# Designing a helical minibinder for a phage head-tail adapter protein

A binder for the phage head-tail adapter protein faces a mixed surface. Aromatic and aliphatic side chains lie across a set of strands, with polar groups among them and charged residues nearby. The problem is to cover the greasy parts without stranding polar atoms that would otherwise bond to water.

Target sequence: MINITKKLRHLVEVYGMSTTTNSLGENDSTPQLLKKAYCEIIPLNSSVKDGKANTENNQHQFKFTFRIKSIQGIKKDWFFLFEDLKYQVIYFNRDFKDNQFMEVFCIRTEE

The starting binder, which presents two helices and a connecting loop: GPETVDEVIDRYEPRQSRLGRRLMNAYLRAGRYDDPEVESLIAANQELQAEAERLIAEALANQ

Modelled complex:
Amino acid sequence: MINITKKLRHLVEVYGMSTTTNSLGENDSTPQLLKKAYCEIIPLNSSVKDGKANTENNQHQFKFTFRIKSIQGIKKDWFFLFEDLKYQVIYFNRDFKDNQFMEVFCIRTEE
Amino acid sequence: GPETVDEVIDRYEPRQSRLGRRLMNAYLRAGRYDDPEVESLIAANQELQAEAERLIAEALANQ
């Protein structure tokens, strides 16, 4: 039986957003490192291109799989940093077939 | 007869995949979360997840 923990081999930095308010009542949101967590990172746009026409959009779409306890509190404004590249969280779903995992869908931003 | 957990999941996964693709593409077009289409699709994804969770709970209760 394959040990699923061995598949979660990428250590990423998990960032949330911290909101501050200046003296004028304006909100400012800055990234805050929350933790480091192990995950599996799978590109989504390179393996399913079955003769389909290329799109003009950025195709840097990735699925990050974490143990649920490792990513508690995840929100759409979080991002991950891995090998100096930023991966913006877009949405996430619990894996109902195996209730131990969360699948987080991200777009790699190039700035 | 009532749906099994596996039958619910099998119906849910294609809907989730389609909605997720729409959401990713909408985000790529808008470049921001506060776009009305992106916000609507995020809400739709949350509703779909809640529906699946409810149906799975019902399937488990009927076993």

Every structure and every conclusion about binding here comes from computation, not measurement. Each step mutates the binder and is compared with the running best, initially the starting design.

## The loop and helix 1

What does Y33E do in the loop? Predicted affinity falls. The binder's Tyr33 hydrogen-bonds to the backbone of target Lys76 and Val89 and to Gln88, while packing against Lys76 and Gln88. Glutamate lacks both the ring and the hydroxyl donor, though the variant cannot be placed reliably enough to show which loss, if either, matters.

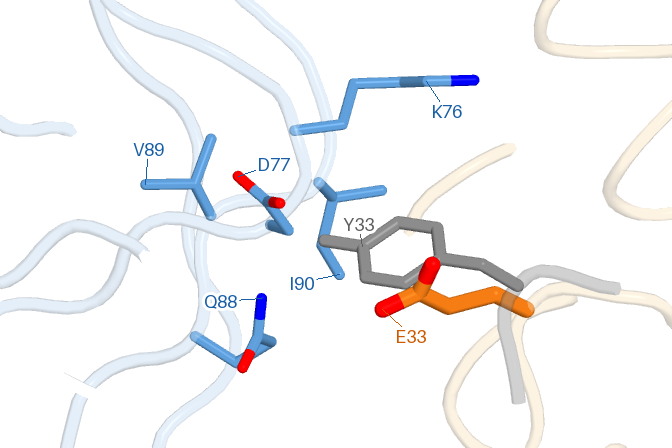
Y33E near target Lys76, Gln88 and Val89, with the old side chain gray, the new one orange and target residues blue. Throughout, dashed lines are the polar contacts of just the one model drawn; only those that persist from model to model count as bonds in the text.

How does I9T fare in helix 1? It ranks about the same and is not kept. Ile9 lies against target Phe96 and Lys97, whereas the smaller threonine meets only Lys97. The binder's Gln16 now touches Phe96, which may offset the loss.

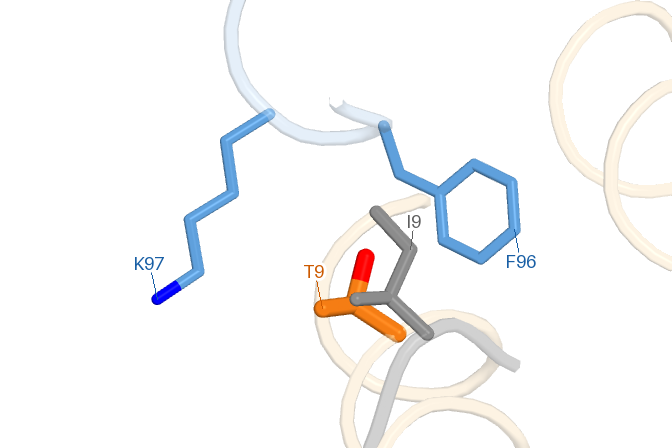
I9T beside target Phe96 and Lys97.

What follows from L28V, farther along this helix? Predicted affinity is essentially unchanged, and leucine stays. It contacts target Asn57 and Ile107, while the shorter valine only grazes Ile107, so this packing seems to contribute little.

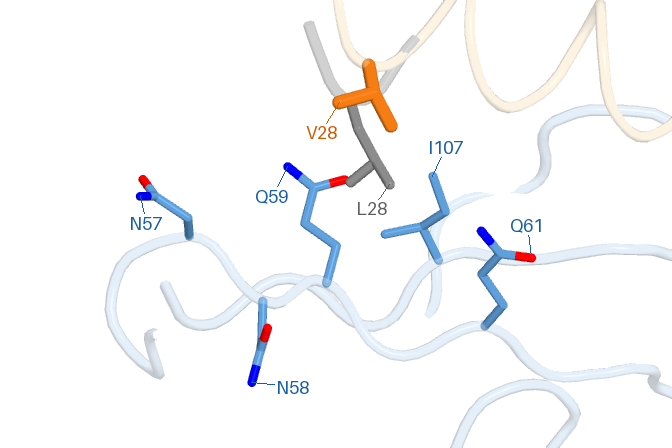
L28V with target Asn57, Gln61 and Ile107.

And L23F, also in helix 1? The variant ranks lower. Leu23 rests on target Ile90 and Tyr91, and with phenylalanine no dependable binding arrangement emerges. A rigid ring may be too broad for the space that leucine fills.

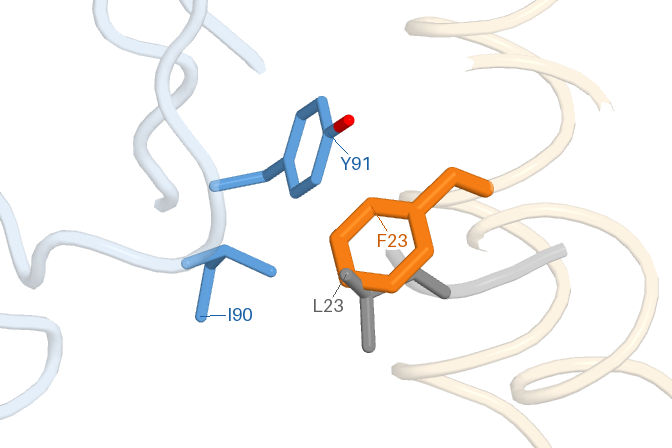
L23F next to target Ile90 and Tyr91.

## Helix 2 and its neighbours across the interface

What happens with I9W+E53V, one mutation in each helix? The pair is expected to reduce affinity, and the binder's placement becomes uncertain. Tryptophan adds bulk where Ile9 meets target Phe96 and Lys97. Valine cannot make the salt bridge that Glu53, lying against Phe96, forms with target Arg94. Either mutation could be responsible.

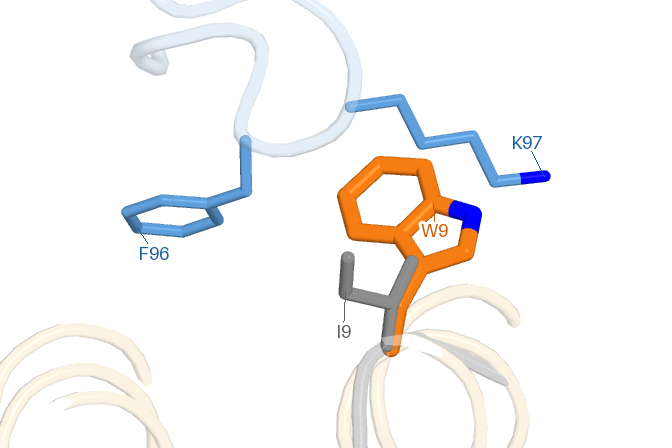
I9W near target Phe96 and Lys97, with the variant overlaid on the earlier design's pose.

What is the effect of I42Y in helix 2? Predicted affinity rises sharply, and this becomes the running best. Ile42 touches target Lys76 alone, but tyrosine also reaches Phe92, plausibly covering more nonpolar surface while its hydroxyl tolerates water.

Hydrogen bonds shift too. The binder's Asn45 gains one to target Asn93, and binder Tyr33 and Gln49 gain bonds to the backbone of target Ile90 and Arg94, respectively. Tyr33 lets go of target Gln88. Part of the benefit may therefore come from a reseating of the binder.

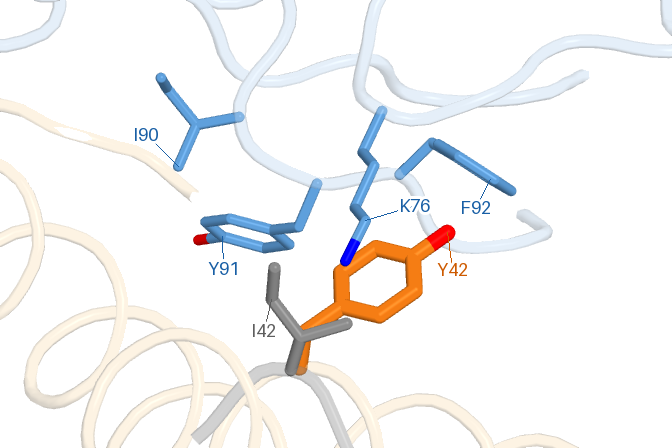
I42Y among target Lys76, Ile90, Tyr91 and Phe92.

How does L23F+E53D compare with this design? It ranks far lower, with no trustworthy model of the complex. Leu23 now packs against target Tyr91, while Glu53 only brushes target Arg94 and Phe96. Having already fared poorly alone, L23F is a likely contributor, but the shorter aspartate may add to the damage.

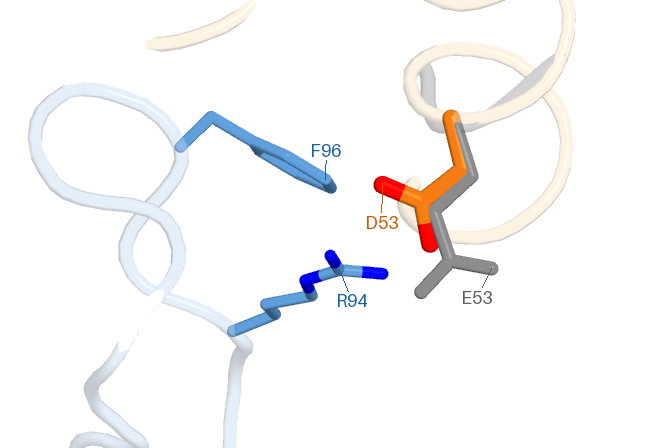
E53D near target Arg94 and Phe96, with the variant superimposed on the earlier design's pose.

What does M24L do in the middle of helix 1? Predicted affinity is lower, so methionine stays for this step. Both side chains touch target Gln61, Ile90, Tyr91, Phe105 and Ile107, and the binder's Asn45 even gains contact with Tyr91. The contacts do not explain the drop; branched leucine may simply fill this space less closely than flexible methionine.

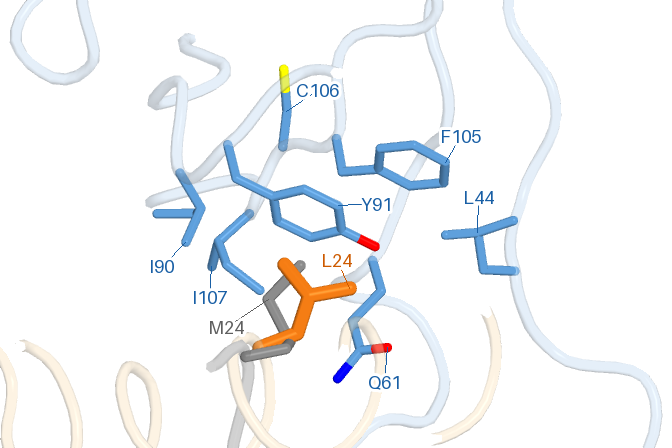
M24L amid target Gln61, Ile90, Tyr91, Phe105 and Ile107.

What about E47R in helix 2? The ranking hardly moves, and the mutation is not kept. Neither side chain makes a lasting contact with the target, which probably explains why reversing the charge matters so little.

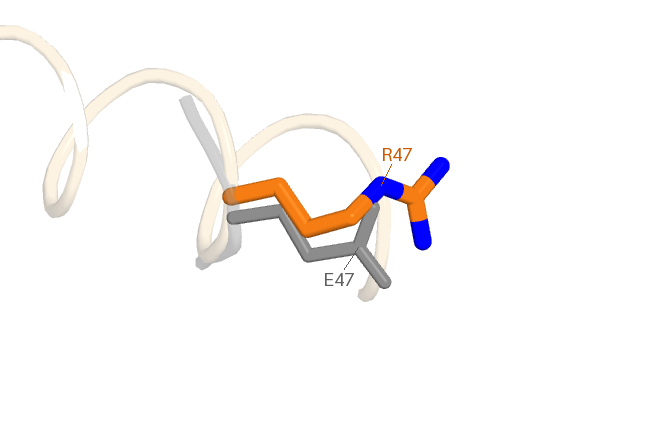
E47R, with no target residue close enough to be drawn.

## The patch around target Tyr91 and Phe105

What comes of G20V+M24L, a helical turn apart? Predicted affinity rises, and both mutations enter the running best. Gly20 scarcely reaches target Tyr91, whereas valine packs against both Tyr91 and Phe105. Leu24 keeps methionine's other partners but gives up Tyr91.

Elsewhere, binder Asn25 gains a hydrogen bond to target Gln61, and binder Asn45 trades its bond to target Asn93 for a backbone hydrogen bond with Tyr91. The salt bridge from binder Glu13 to target Lys97 becomes simple packing. Since M24L alone ranks lower, the gain seems to depend on valine filling the gap over the aromatic rings, either by itself or together with leucine.

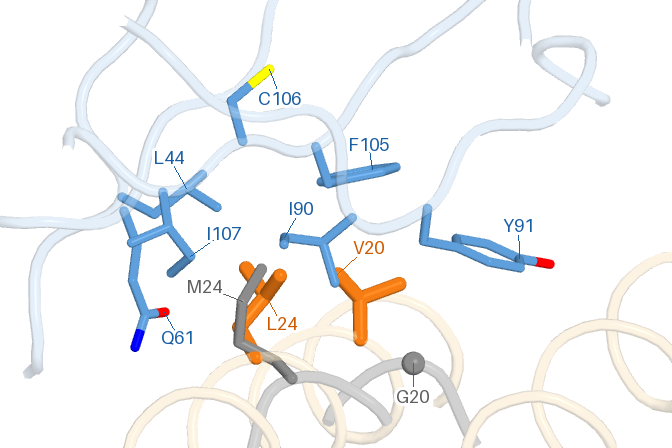
G20V+M24L against target Gln61, Ile90, Tyr91, Phe105 and Ile107.

## Around target Phe96 and Lys97

How does Y12T fare in helix 1? Predicted affinity holds about level, and tyrosine stays. Threonine still touches target Phe96, and binder Glu13 recovers its salt bridge with target Lys97. A large ring appears unnecessary here.

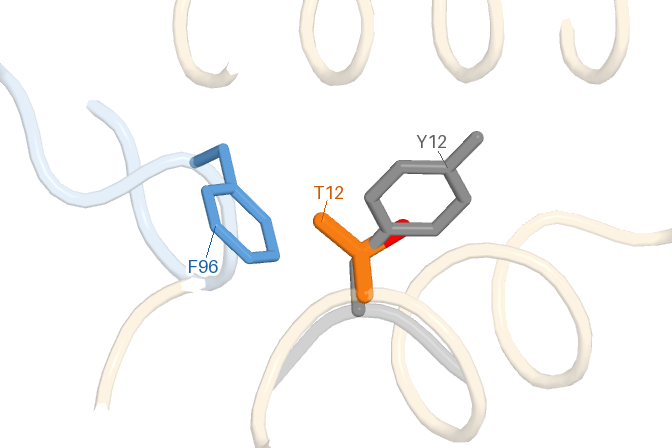
Y12T beside target Phe96.

What does E53Y do on the opposite helix? It ranks lower. Where glutamate only skims target Arg94 and Phe96, tyrosine hydrogen-bonds to the Arg94 backbone and packs on Phe96. However, binder Tyr12 leaves Phe96, and binder Gln49 loses its bonds to target Asn93 and the Arg94 backbone. Binder Gln46 and Gln49 gain hydrogen bonds with target Tyr91, but the new ring seems to displace more than it supplies.

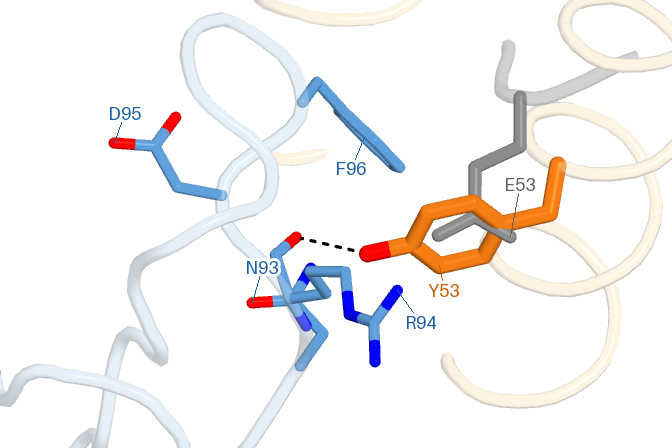
E53Y with target Asn93, Arg94, Asp95 and Phe96.

What results from E13H+N45H, in helices 1 and 2? Predicted affinity falls steeply, and the complex cannot be modelled with confidence. The first mutation removes a negative charge lying against target Lys97. The second puts a bulkier ring where Asn45 packs against target Tyr91 and makes a backbone hydrogen bond with it. Their effects cannot be separated.

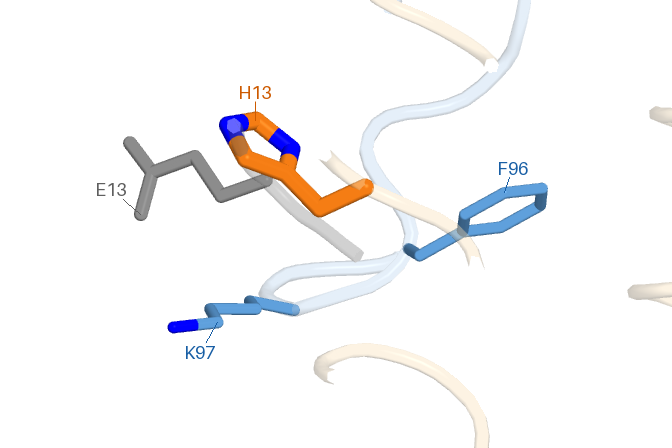
E13H near target Phe96 and Lys97.

## The rim of the interface

What does Y33S do in the loop? It ranks about level and is not carried forward. Tyr33 bonds to the backbone of target Lys76 and Val89 and packs on Lys76 and Ile90. Serine makes no persistent contact, although binder Leu28 picks up target Asn57.

The tyrosine thus looks dispensable in this design. The earlier cost of Y33E may reflect glutamate's charge, or a greater reliance on the loop in the starting design.

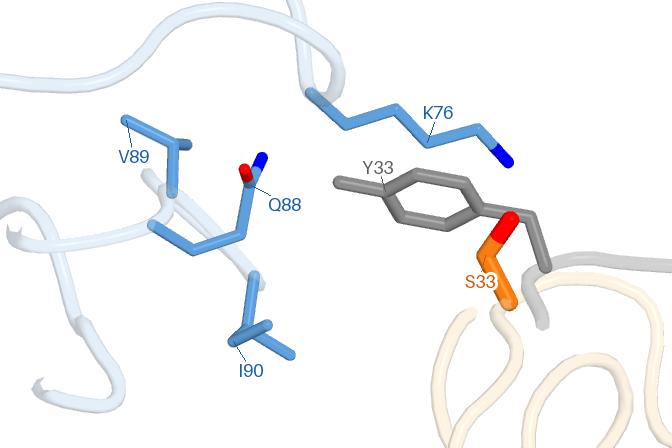
Y33S near target Lys76, Gln88, Val89 and Ile90.

And Q16A in helix 1? Predicted affinity stays much the same, so glutamine remains. Alanine still touches target Phe96, suggesting that the amide adds little. Binder Arg21 gains a hydrogen bond to target Asn58, and binder Leu28 meets target Asn57, without a clear net benefit.

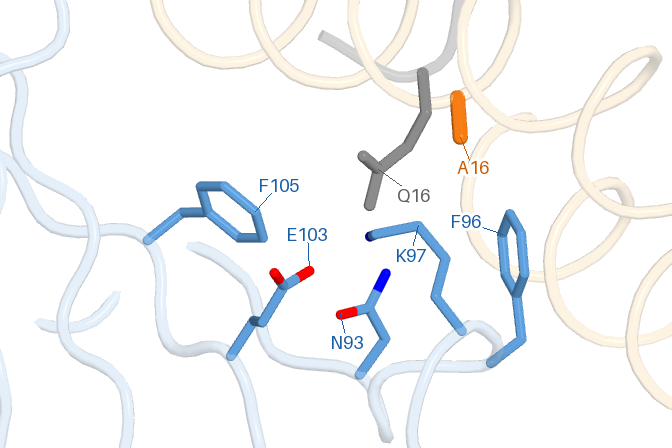
Q16A with target Asn93, Phe96 and Lys97.

## The hydrophobic centre

What is the effect of L24Y? The variant ranks far lower and has no reliable placement on the target. Leu24 sits among target Gln61, Ile90, Phe105 and Ile107. A space that accommodates leucine or methionine is probably too tight for tyrosine, whose hydroxyl might also be buried without a partner.

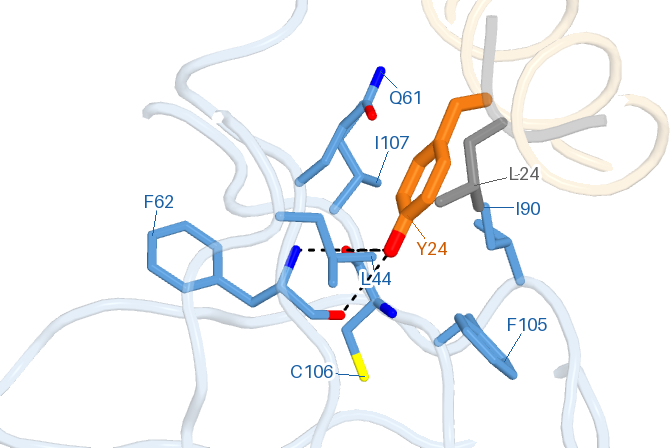
L24Y among target Gln61, Ile90, Phe105 and Ile107.

How does L24M+Y42F compare? It is expected to reduce affinity, and neither mutation is kept. Methionine retains target Gln61, Ile90 and Phe105 but exchanges Ile107 for Leu44. Phe42 packs against target Lys76 and Tyr91, just as Tyr42 does in the running best.

Binder Tyr12 loses target Phe96, while binder Glu13 regains its salt bridge to target Lys97 and binder Leu28 touches target Asn57. Methionine may fit less well beside Val20, or the missing hydroxyl may matter; this step cannot distinguish them.

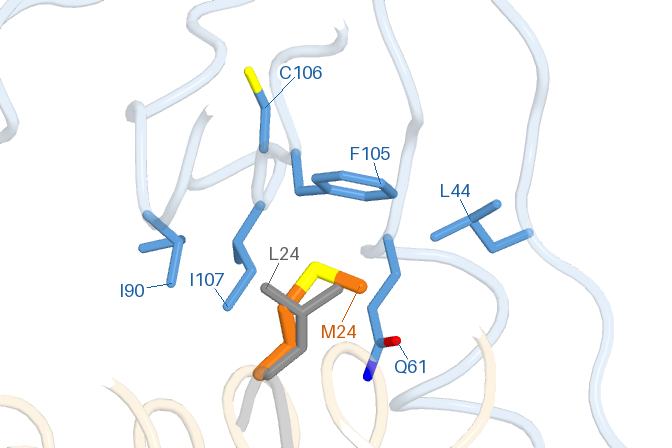
L24M amid target Leu44, Gln61, Ile90, Phe105 and Ile107.

## What this target asks of a binder

The best design overall carries G20V+M24L+I42Y. It ranks far higher than the start, and its interface is predicted with confidence.

Its sequence: GPETVDEVIDRYEPRQSRLVRRLLNAYLRAGRYDDPEVESLYAANQELQAEAERLIAEALANQ

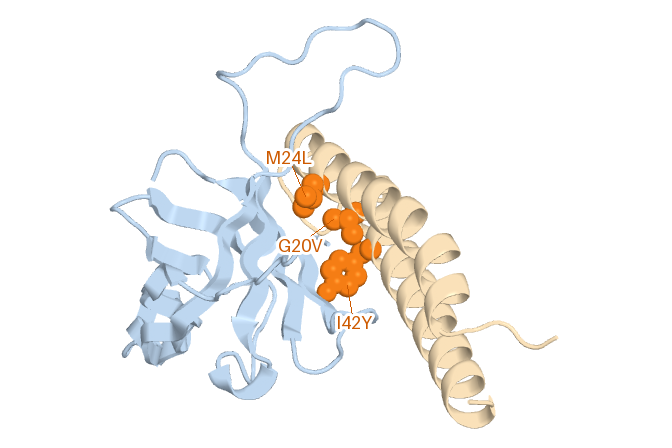
The whole final complex, with the target pale blue, the binder pale orange and side chains that differ from the start as orange spheres.

The predictions favor compact hydrophobic side chains in the middle of helix 1. Binder Val20, Leu23 and Leu24 together cover target Ile90, Tyr91, Phe105 and Ile107, with leucine at 24 favored only in the company of Val20. On helix 2, they favor tyrosine at 42, against target Lys76 and Tyr91. Binder Asn45 and Gln49 supply hydrogen bonds along the target stretch from Tyr91 to Arg94 and seem worth preserving, though neither is tested alone.

The periphery looks more forgiving: smaller side chains at binder positions 9, 12, 16 and 28, serine at 33 and arginine at 47 each leave predicted affinity about level. The predictions argue against phenylalanine at 23, tyrosine at 24 or 53, and glutamate at 33. Added bulk is favored where it appears to fill a gap, and disfavored where it is likely to crowd existing contacts.